User: The target is PrmB, a protein-N(5)-glutamine methyltransferase from Hyphomicrobiales.

Target sequence: MMTGALAQGGSGPIPDPFEISHVLDLCTGSGCLAILAAMAYPNAAVDAVDLSKEALEVAKLNVADYDMADRVRLLAGDLFSPVAGRRYDLIVTNPPYVAQAEVDAFPAEYRAEPVMAHLGGADGLDIVRRILAEAVDHLTPEGGLLCEIGTGRDILEEEYDLPFLWLDSEESEGEVFWLAAADLAEE

Starting minibinder: SEKEEVKEIIDKAIEFAKKVAEKAGLDYEELENGLVKPKKEVFHEALAVFRFTKIIVEQNEKWLAQ

Modelled complex:
Amino acid sequence: MMTGALAQGGSGPIPDPFEISHVLDLCTGSGCLAILAAMAYPNAAVDAVDLSKEALEVAKLNVADYDMADRVRLLAGDLFSPVAGRRYDLIVTNPPYVAQAEVDAFPAEYRAEPVMAHLGGADGLDIVRRILAEAVDHLTPEGGLLCEIGTGRDILEEEYDLPFLWLDSEESEGEVFWLAAADLAEE
Amino acid sequence: SEKEEVKEIIDKAIEFAKKVAEKAGLDYEELENGLVKPKKEVFHEALAVFRFTKIIVEQNEKWLAQ
Repeated sequence: MMTGALAQGGSGPIPDPFEISHVLDLCTGSGCLAILAAMAYPNAAVDAVDLSKEALEVAKLNVADYDMADRVRLLAGDLFSPVAGRRYDLIVTNPPYVAQAEVDAFPAEYRAEPVMAHLGGADGLDIVRRILAEAVDHLTPEGGLLCEIGTGRDILEEEYDLPFLWLDSEESEGEVFWLAAADLAEE
Repeated sequence: SEKEEVKEIIDKAIEFAKKVAEKAGLDYEELENGLVKPKKEVFHEALAVFRFTKIIVEQNEKWLAQ
């Protein structure tokens, strides 16, 4: 009855921490969310992906510091590319997001544009859109996506006919949504 | 027991969030329920750890209450 945490507006996304066996952390950066997932889901193996090999070297040190090297696997690649054909009970992600208008406000003498600013696109949601397009192919039927964005909740709700469950919308910039695999499969 | 393991998950997640904040040099305040909240808005992965920790703690509190 409480298995299959496909709840919207009620019981939350993950009612039983022991039932999560495979987690994917996209855009892992220094590995913090992957380590947190390994702590929270004691039966889970965690794959953690980042495009930056330099970030993954930091993540490797952090994973070792928390004795998680047997639980967390670090993979270099662009989003889902290094995990093609794999499915997860949970995908967590904090993708880079900076709107183009914020980039355009940078001083004219700025020598290099931040890579993260280009990844977010005009409204800061391009990476989120890529994740939404492919997430269903990497989720188990009972799984779901837990995603933080900076801004653009209204844009996503207008653009997608999906039942976003918004879990954290404090005064700080950033909001977290949940989408169940079953709801993504219907799209 | 599973209940004791879940209580340990909550404690470890909160302690991890504090350590991440300390490494990042972020100021934070501790709430009544033991969760932490940054005192100012920042854009980096330490902030995501706070938000995801809150979600994990709340879900595990619900699990314990059933």

Expert: Every structure and outcome here is computed, so the verdicts reflect predictions and not measured binding.

User: What happens with E41Y, A48H and Q59F in the binder?

Expert: The predicted effect is negative, and the start remains the running best. In the loop, Y41 trades an unfavorable pairing with target E173 for packing on F106. On helix 2, H48 hydrogen-bonds to target N94 and E148, while F59 reaches P15 and L167. However, the binder shifts, and its F52 and I56 lose target V92 and A40. The larger rings may cost more in overall fit than they add locally.

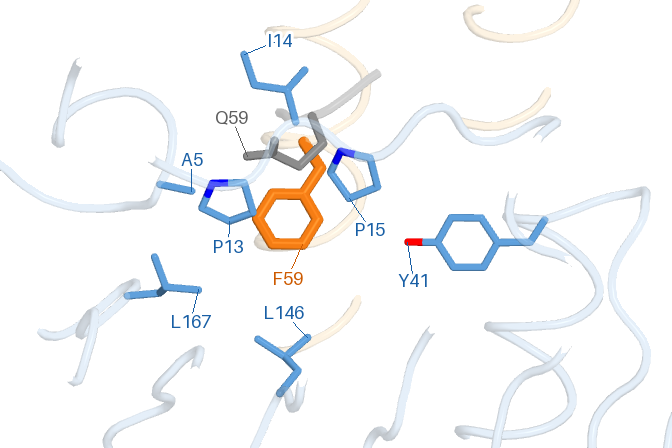
Q59F near target P13, P15 and L167, with the old side chain gray, the new one orange and target residues blue. Throughout, dashed lines are the polar contacts of just the one model drawn; a bond that most other predictions lack is treated as absent in the text.

User: How about E45D, R51T, F52W and Q66L?

Expert: This variant is expected to be a weaker binder. On helix 2, R51 forms a salt bridge with target E148, which short, neutral T51 cannot replace. D45 keeps a hydrogen bond to target S30 but loses the one to its backbone. W52 retains the phenylalanine's contacts and adds a hydrogen bond to target E148, while L66 stays off the interface. The lost polar contacts are plausible causes, though no edit is isolated.

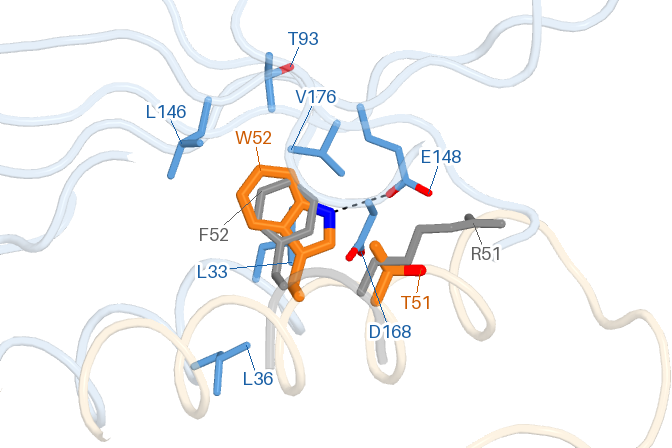
F52W and R51T beside target L33, L146, E148 and V176.

User: And E41R, E45D, T53E and Q59E?

Expert: Together they give a poorer predicted binder. R41 turns the charge clash with target E173 into a salt bridge, D45 holds both hydrogen bonds to target S30, and E59 still lies against G12 and P13. Binder V20 loses target C32, but the contacts explain little. Placing charged E53 near the target's nonpolar L36 might be a cost.

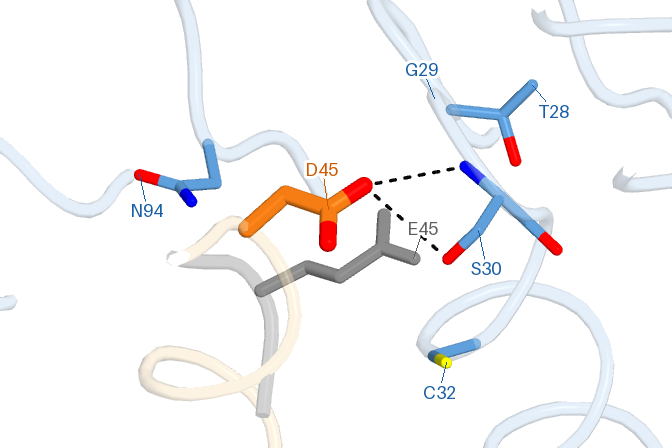
E45D next to target G29, S30 and C32.

User: What do F16M, I56L, K62N and W63N do?

Expert: They make the design far less likely to bind, by the model. M16 and L56 touch the same target residues as before, and position 62 gives up only a marginal contact. The clearest change is near the end of helix 2, where W63 spans target D16, P17 and F18 but N63 reaches only P17. Losing that broad ring probably matters, although the other edits may contribute.

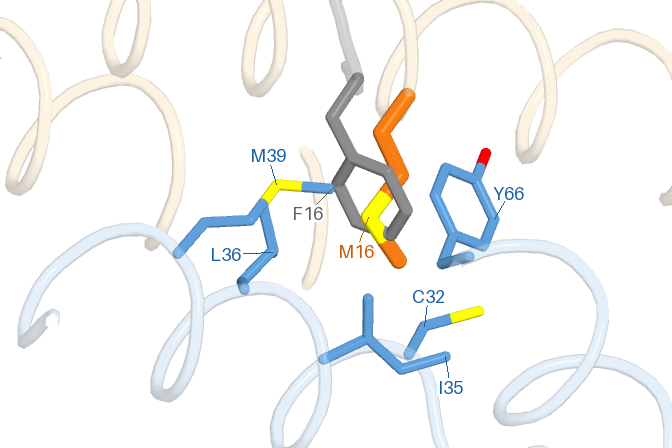
F16M among target C32, I35, L36, M39 and Y66.

User: What about K19R alone?

Expert: Predicted binding is about the same, so the edit is not kept. On helix 1, the lysine only grazes target Y66. Arginine packs against it, hydrogen-bonds to it and forms a salt bridge with target D65. Such polar contacts compete with water, which may explain why they bring no clear gain.

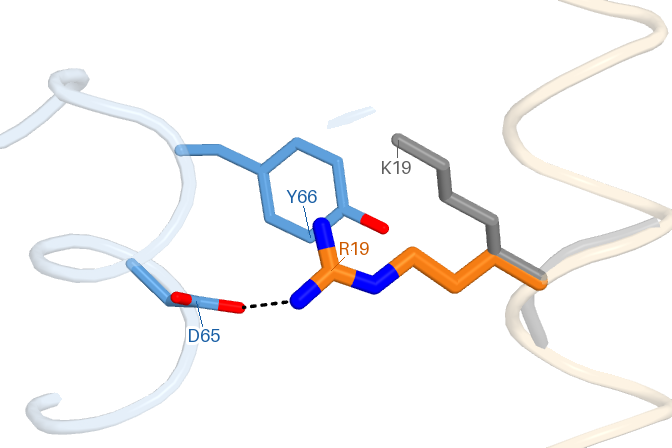
K19R beside target D65 and Y66.

User: Does V36I change anything?

Expert: Its predicted effect is positive, and this variant becomes the running best. Position 36 lies on the binder's second strand, where neither side chain has a lasting contact with the target. Binder E45 even loses its packing on target S30, so the interface doesn't explain the gain. The extra carbon might improve packing within the binder.

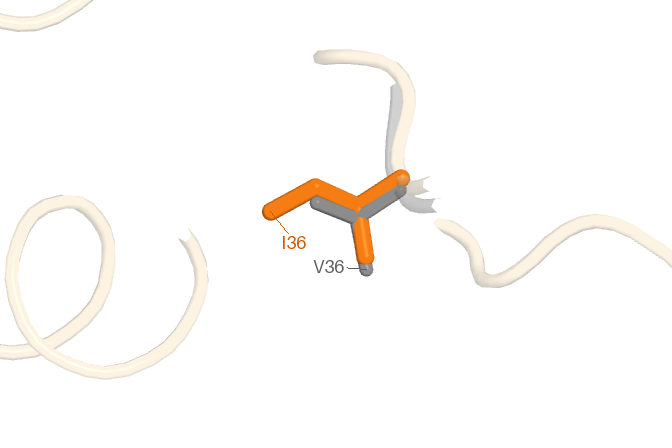
V36I, with no target residue close enough to be drawn.

User: What if V42R is added to that?

Expert: The result is expected to be a much weaker binder. Neither valine nor arginine at this loop position touches the target consistently, and binder E45 and V49 actually gain packing on target S30 and C32. The contacts leave the drop unexplained. Perhaps a long, charged side chain unsettles the loop leading into helix 2.

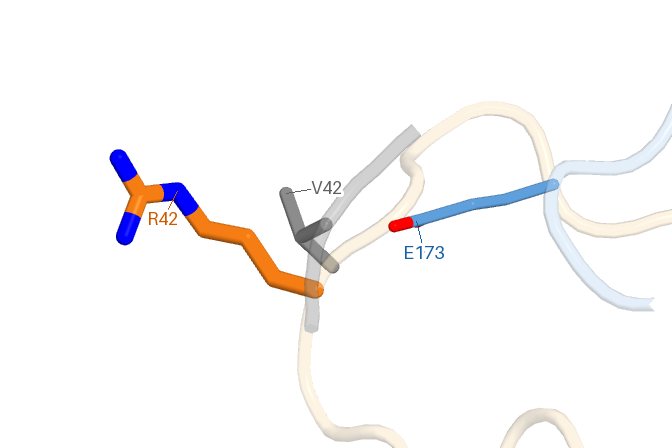
V42R with target E173 nearby.

User: How do E5H, R51T and Q59M fare?

Expert: The predicted effect is strongly negative. On helix 1, H5 keeps target F18 and adds P42, while on helix 2, M59 moves from target P13 to L6. T51 forfeits the salt bridge to target E148 and the hydrogen bond to the G174 backbone, and neighboring binder F52 loses target V176. R51T has now appeared in two losing variants, suggesting that this acidic patch favors a long, positive side chain.

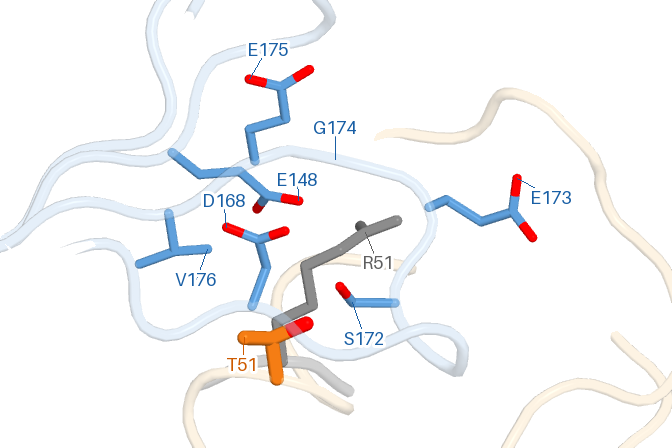
R51T facing target E148, D168, G174 and V176.

User: What about just E41D?

Expert: The predicted effect is neutral, and the running best stays. Aspartate is shorter than glutamate but carries the same charge, so this loop position still sets one acid close to another, target E173.

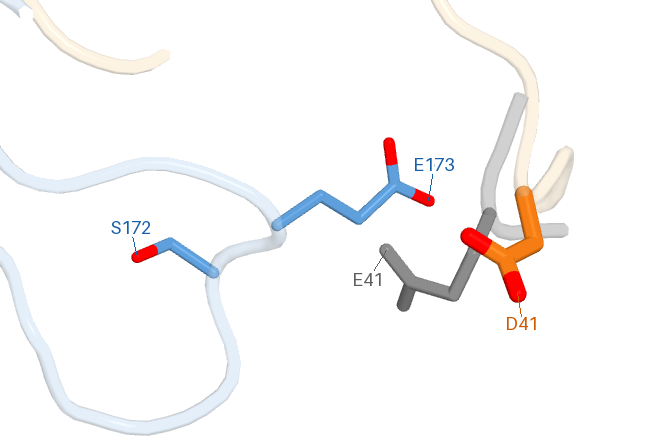
E41D near target S172 and E173.

User: And L47N?

Expert: By the model, it is about equally likely to bind, and it is not carried forward. Although position 47 is on helix 2, neither residue makes steady contact with the target, which may be why a polar side chain is tolerated. Binder W63 loses target D16 without evident cost.

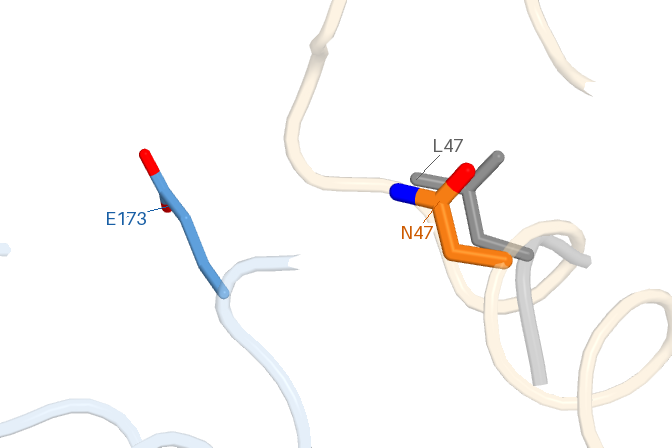
L47N with target E173 nearby.

User: What comes of K19R, L47S, N60H and A65E together?

Expert: This is a better predicted binder, and all four edits join the running best. On helix 2, N60 only brushes target P17, whereas H60 packs against P17, A40 and Y41 and hydrogen-bonds to the A40 backbone. R19 engages target Y66, while S47 and E65 stay off the interface. Elsewhere, binder E45 settles against target G29 and S30, Q59 bonds to the P13 backbone, and I56 loses A40. Since K19R alone was neutral earlier, the histidine's mix of flat ring and hydrogen bonding is a plausible but unproven source of the gain.

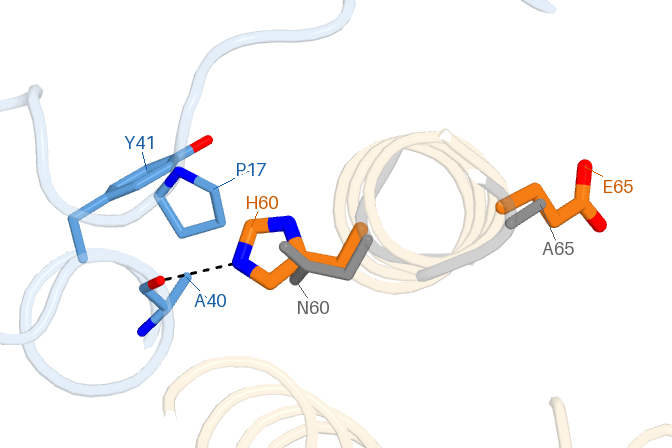
N60H and A65E, with target P17, A40 and Y41.

User: How about F16L, E41H, F52I and Q59V?

Expert: The model makes this variant less likely to bind. L16 no longer reaches target C32. I52 picks up target L36 and V92 but loses E148, against which binder R51 also stops packing. V59 cannot make glutamine's hydrogen bond to the target P13 backbone. H41 does bond to target E173, but that evidently fails to offset the rest. The smaller side chains may fill the two phenylalanine sites less well.

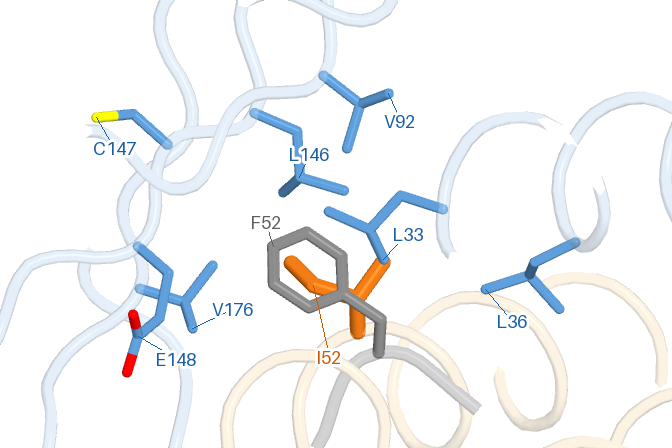
F52I among target L33, L36, V92, L146 and V176.

User: What does E5I do by itself?

Expert: Predicted binding is essentially unchanged, so E5 stays. Both side chains rest on target F18, and binder R51 gains contact with target D168. Glutamate's carbon chain may already supply the packing that the ring can use.

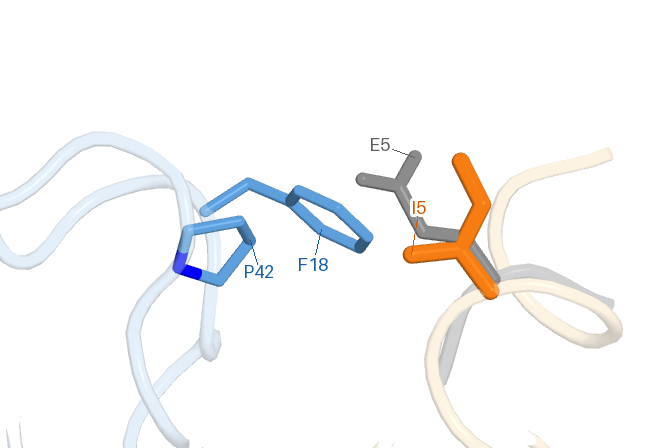
E5I beside target F18 and P42.

User: And E2W, I9A and F16L, all on helix 1?

Expert: They yield a poorer predicted binder. W2 lies on target F18 just as glutamate does. A9 keeps target A40 but falls short of P42, and L16 again loses C32. Some contacts appear elsewhere, including binder K12 on target M39, but trimming two hydrophobic side chains probably loosens this helix's fit.

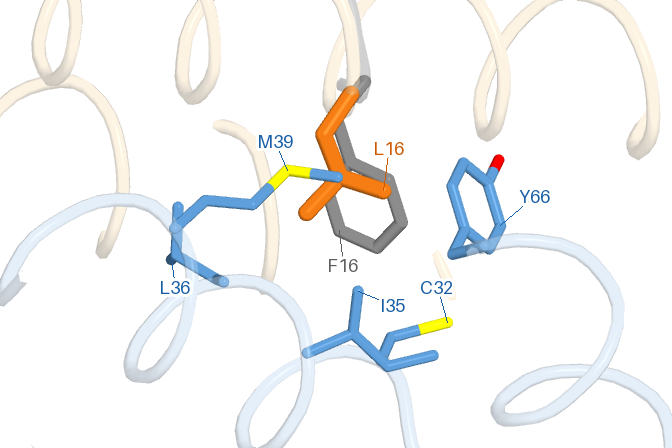
F16L near target C32, I35, L36, M39 and Y66.

User: What happens with E2M, F16E, R51Q and W63Y?

Expert: Their predicted effect is negative. M2 keeps target F18. E16 hydrogen-bonds to target Y66 but abandons C32, I35 and L36, a nonpolar surface ill suited to a charge. Q51 bonds to target S172 and the G174 backbone, yet loses the E148 salt bridge. Y63 loses target P17, and binder Q59 lets go of P13 and P15. With several sites altered, the blame cannot be assigned to one.

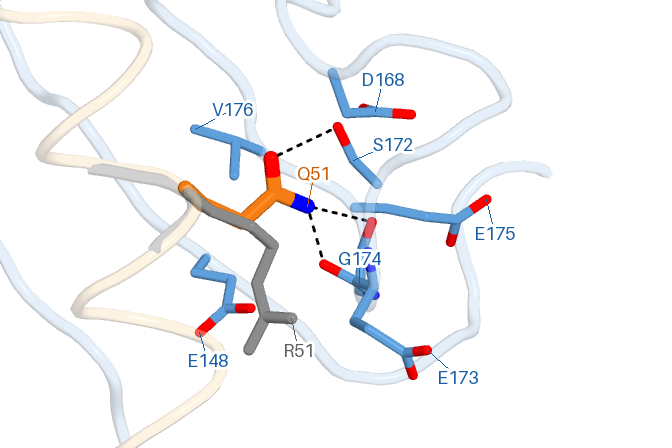
R51Q near target E148, S172, G174 and V176.

User: What about E2F, A13V, E45A and A48V?

Expert: A weaker binder is expected. F2 adds target D16, V13 packs on target L36, M39 and A40, and V48 adds target L33. In contrast, A45 loses all of glutamate's contacts with target G29 and S30, including the hydrogen bonds, and binder Q59 loses its bond to the P13 backbone. The added nonpolar packing may not compensate for those polar anchors.

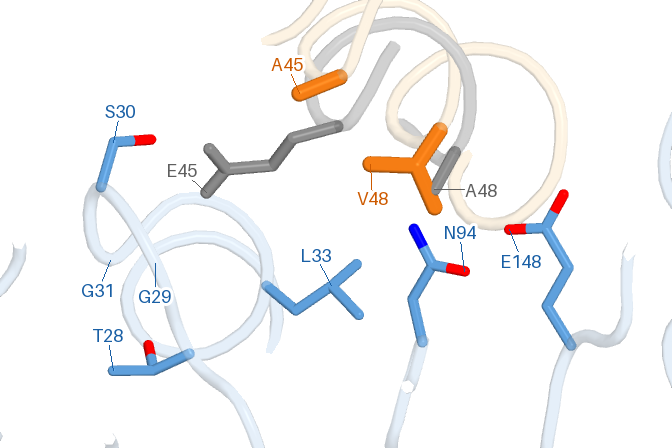
E45A and A48V beside target G29, S30, L33 and N94.

User: How do K7R, E41D and E61R fare?

Expert: This variant is more likely to bind, by the model, and becomes the running best. R7 on helix 1 and R61 on helix 2 have no lasting target contacts. D41 now packs against target E173, and binder F43, in the same loop, gains target Y97. The loop may sit better, or the extra positive charge may suit this acidic target. E41D alone was neutral earlier, so the cause remains uncertain.

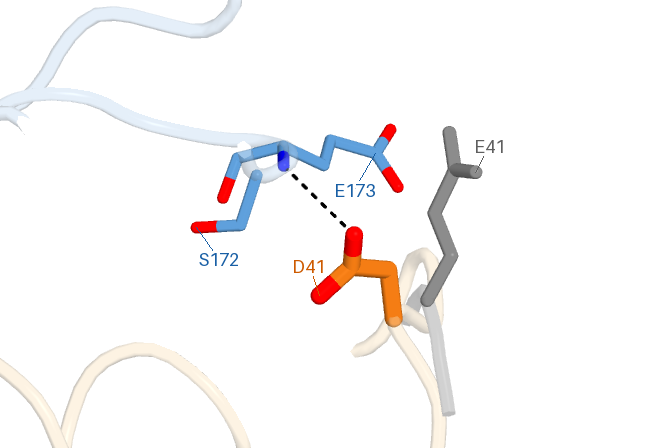
E41D alongside target S172 and E173.

User: And E5I on this background?

Expert: Again the predicted effect is neutral, and the edit is left out. Isoleucine rests on target F18 as glutamate does, while binder Q59 loses its hydrogen bond to the target P13 backbone with no clear penalty.

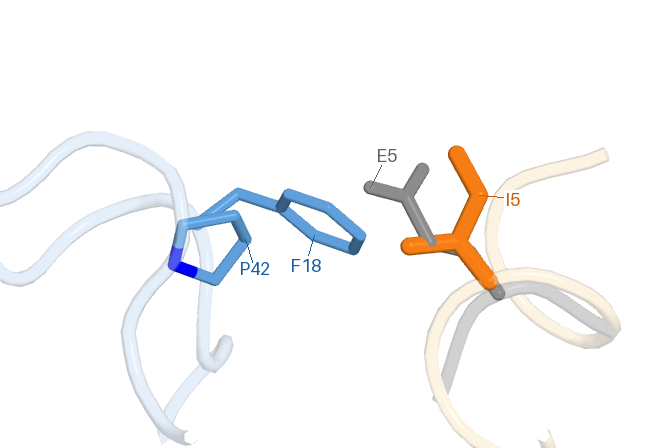
E5I with target F18 and P42.

User: Which design is best overall, and what does this target want?

Expert: The best carries K7R, K19R, V36I, E41D, L47S, N60H, E61R and A65E. It is a far better predicted binder than the start, with a confidently modelled interface.

Final sequence: SEKEEVREIIDKAIEFAKRVAEKAGLDYEELENGLIKPKKDVFHEASAVFRFTKIIVEQHRKWLEQ

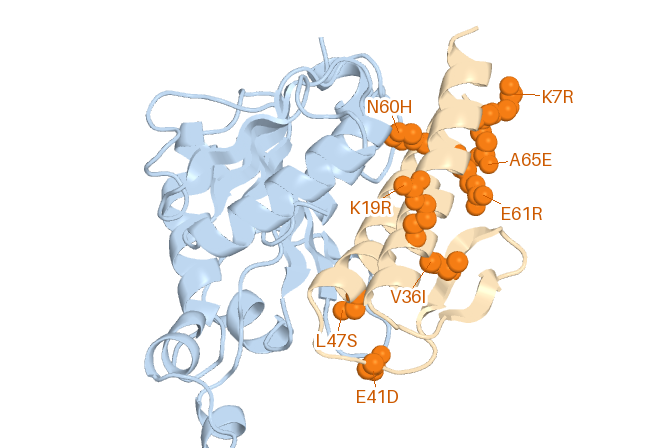
The final complex, with the target pale blue, the binder pale orange and side chains that differ from the start as orange spheres.

The predictions favor large hydrophobic side chains along both binder helices: F16 against target C32, I35, L36, M39 and Y66; F52 against target L33, L146 and V176; and W63 across target D16, P17 and F18. Binder I9, I55 and I56 add nonpolar packing around them.

For polar contacts, they favor a long, positive R51 pairing with target E148, an acidic E45 hydrogen-bonding to target S30, and H60 fitting against target P17, A40 and Y41. Most of these preferences come from grouped edits, so each is an inference. Binder positions 5 and 47 tolerate both polar and nonpolar residues.

The predictions argue against shrinking the aromatic anchors, putting a charge at binder position 16, or removing the charge at 45 or 51. Extra contacts alone are no assurance of a gain, and positions off the interface matter too: the model favors isoleucine at binder position 36 and strongly disfavors arginine in place of V42.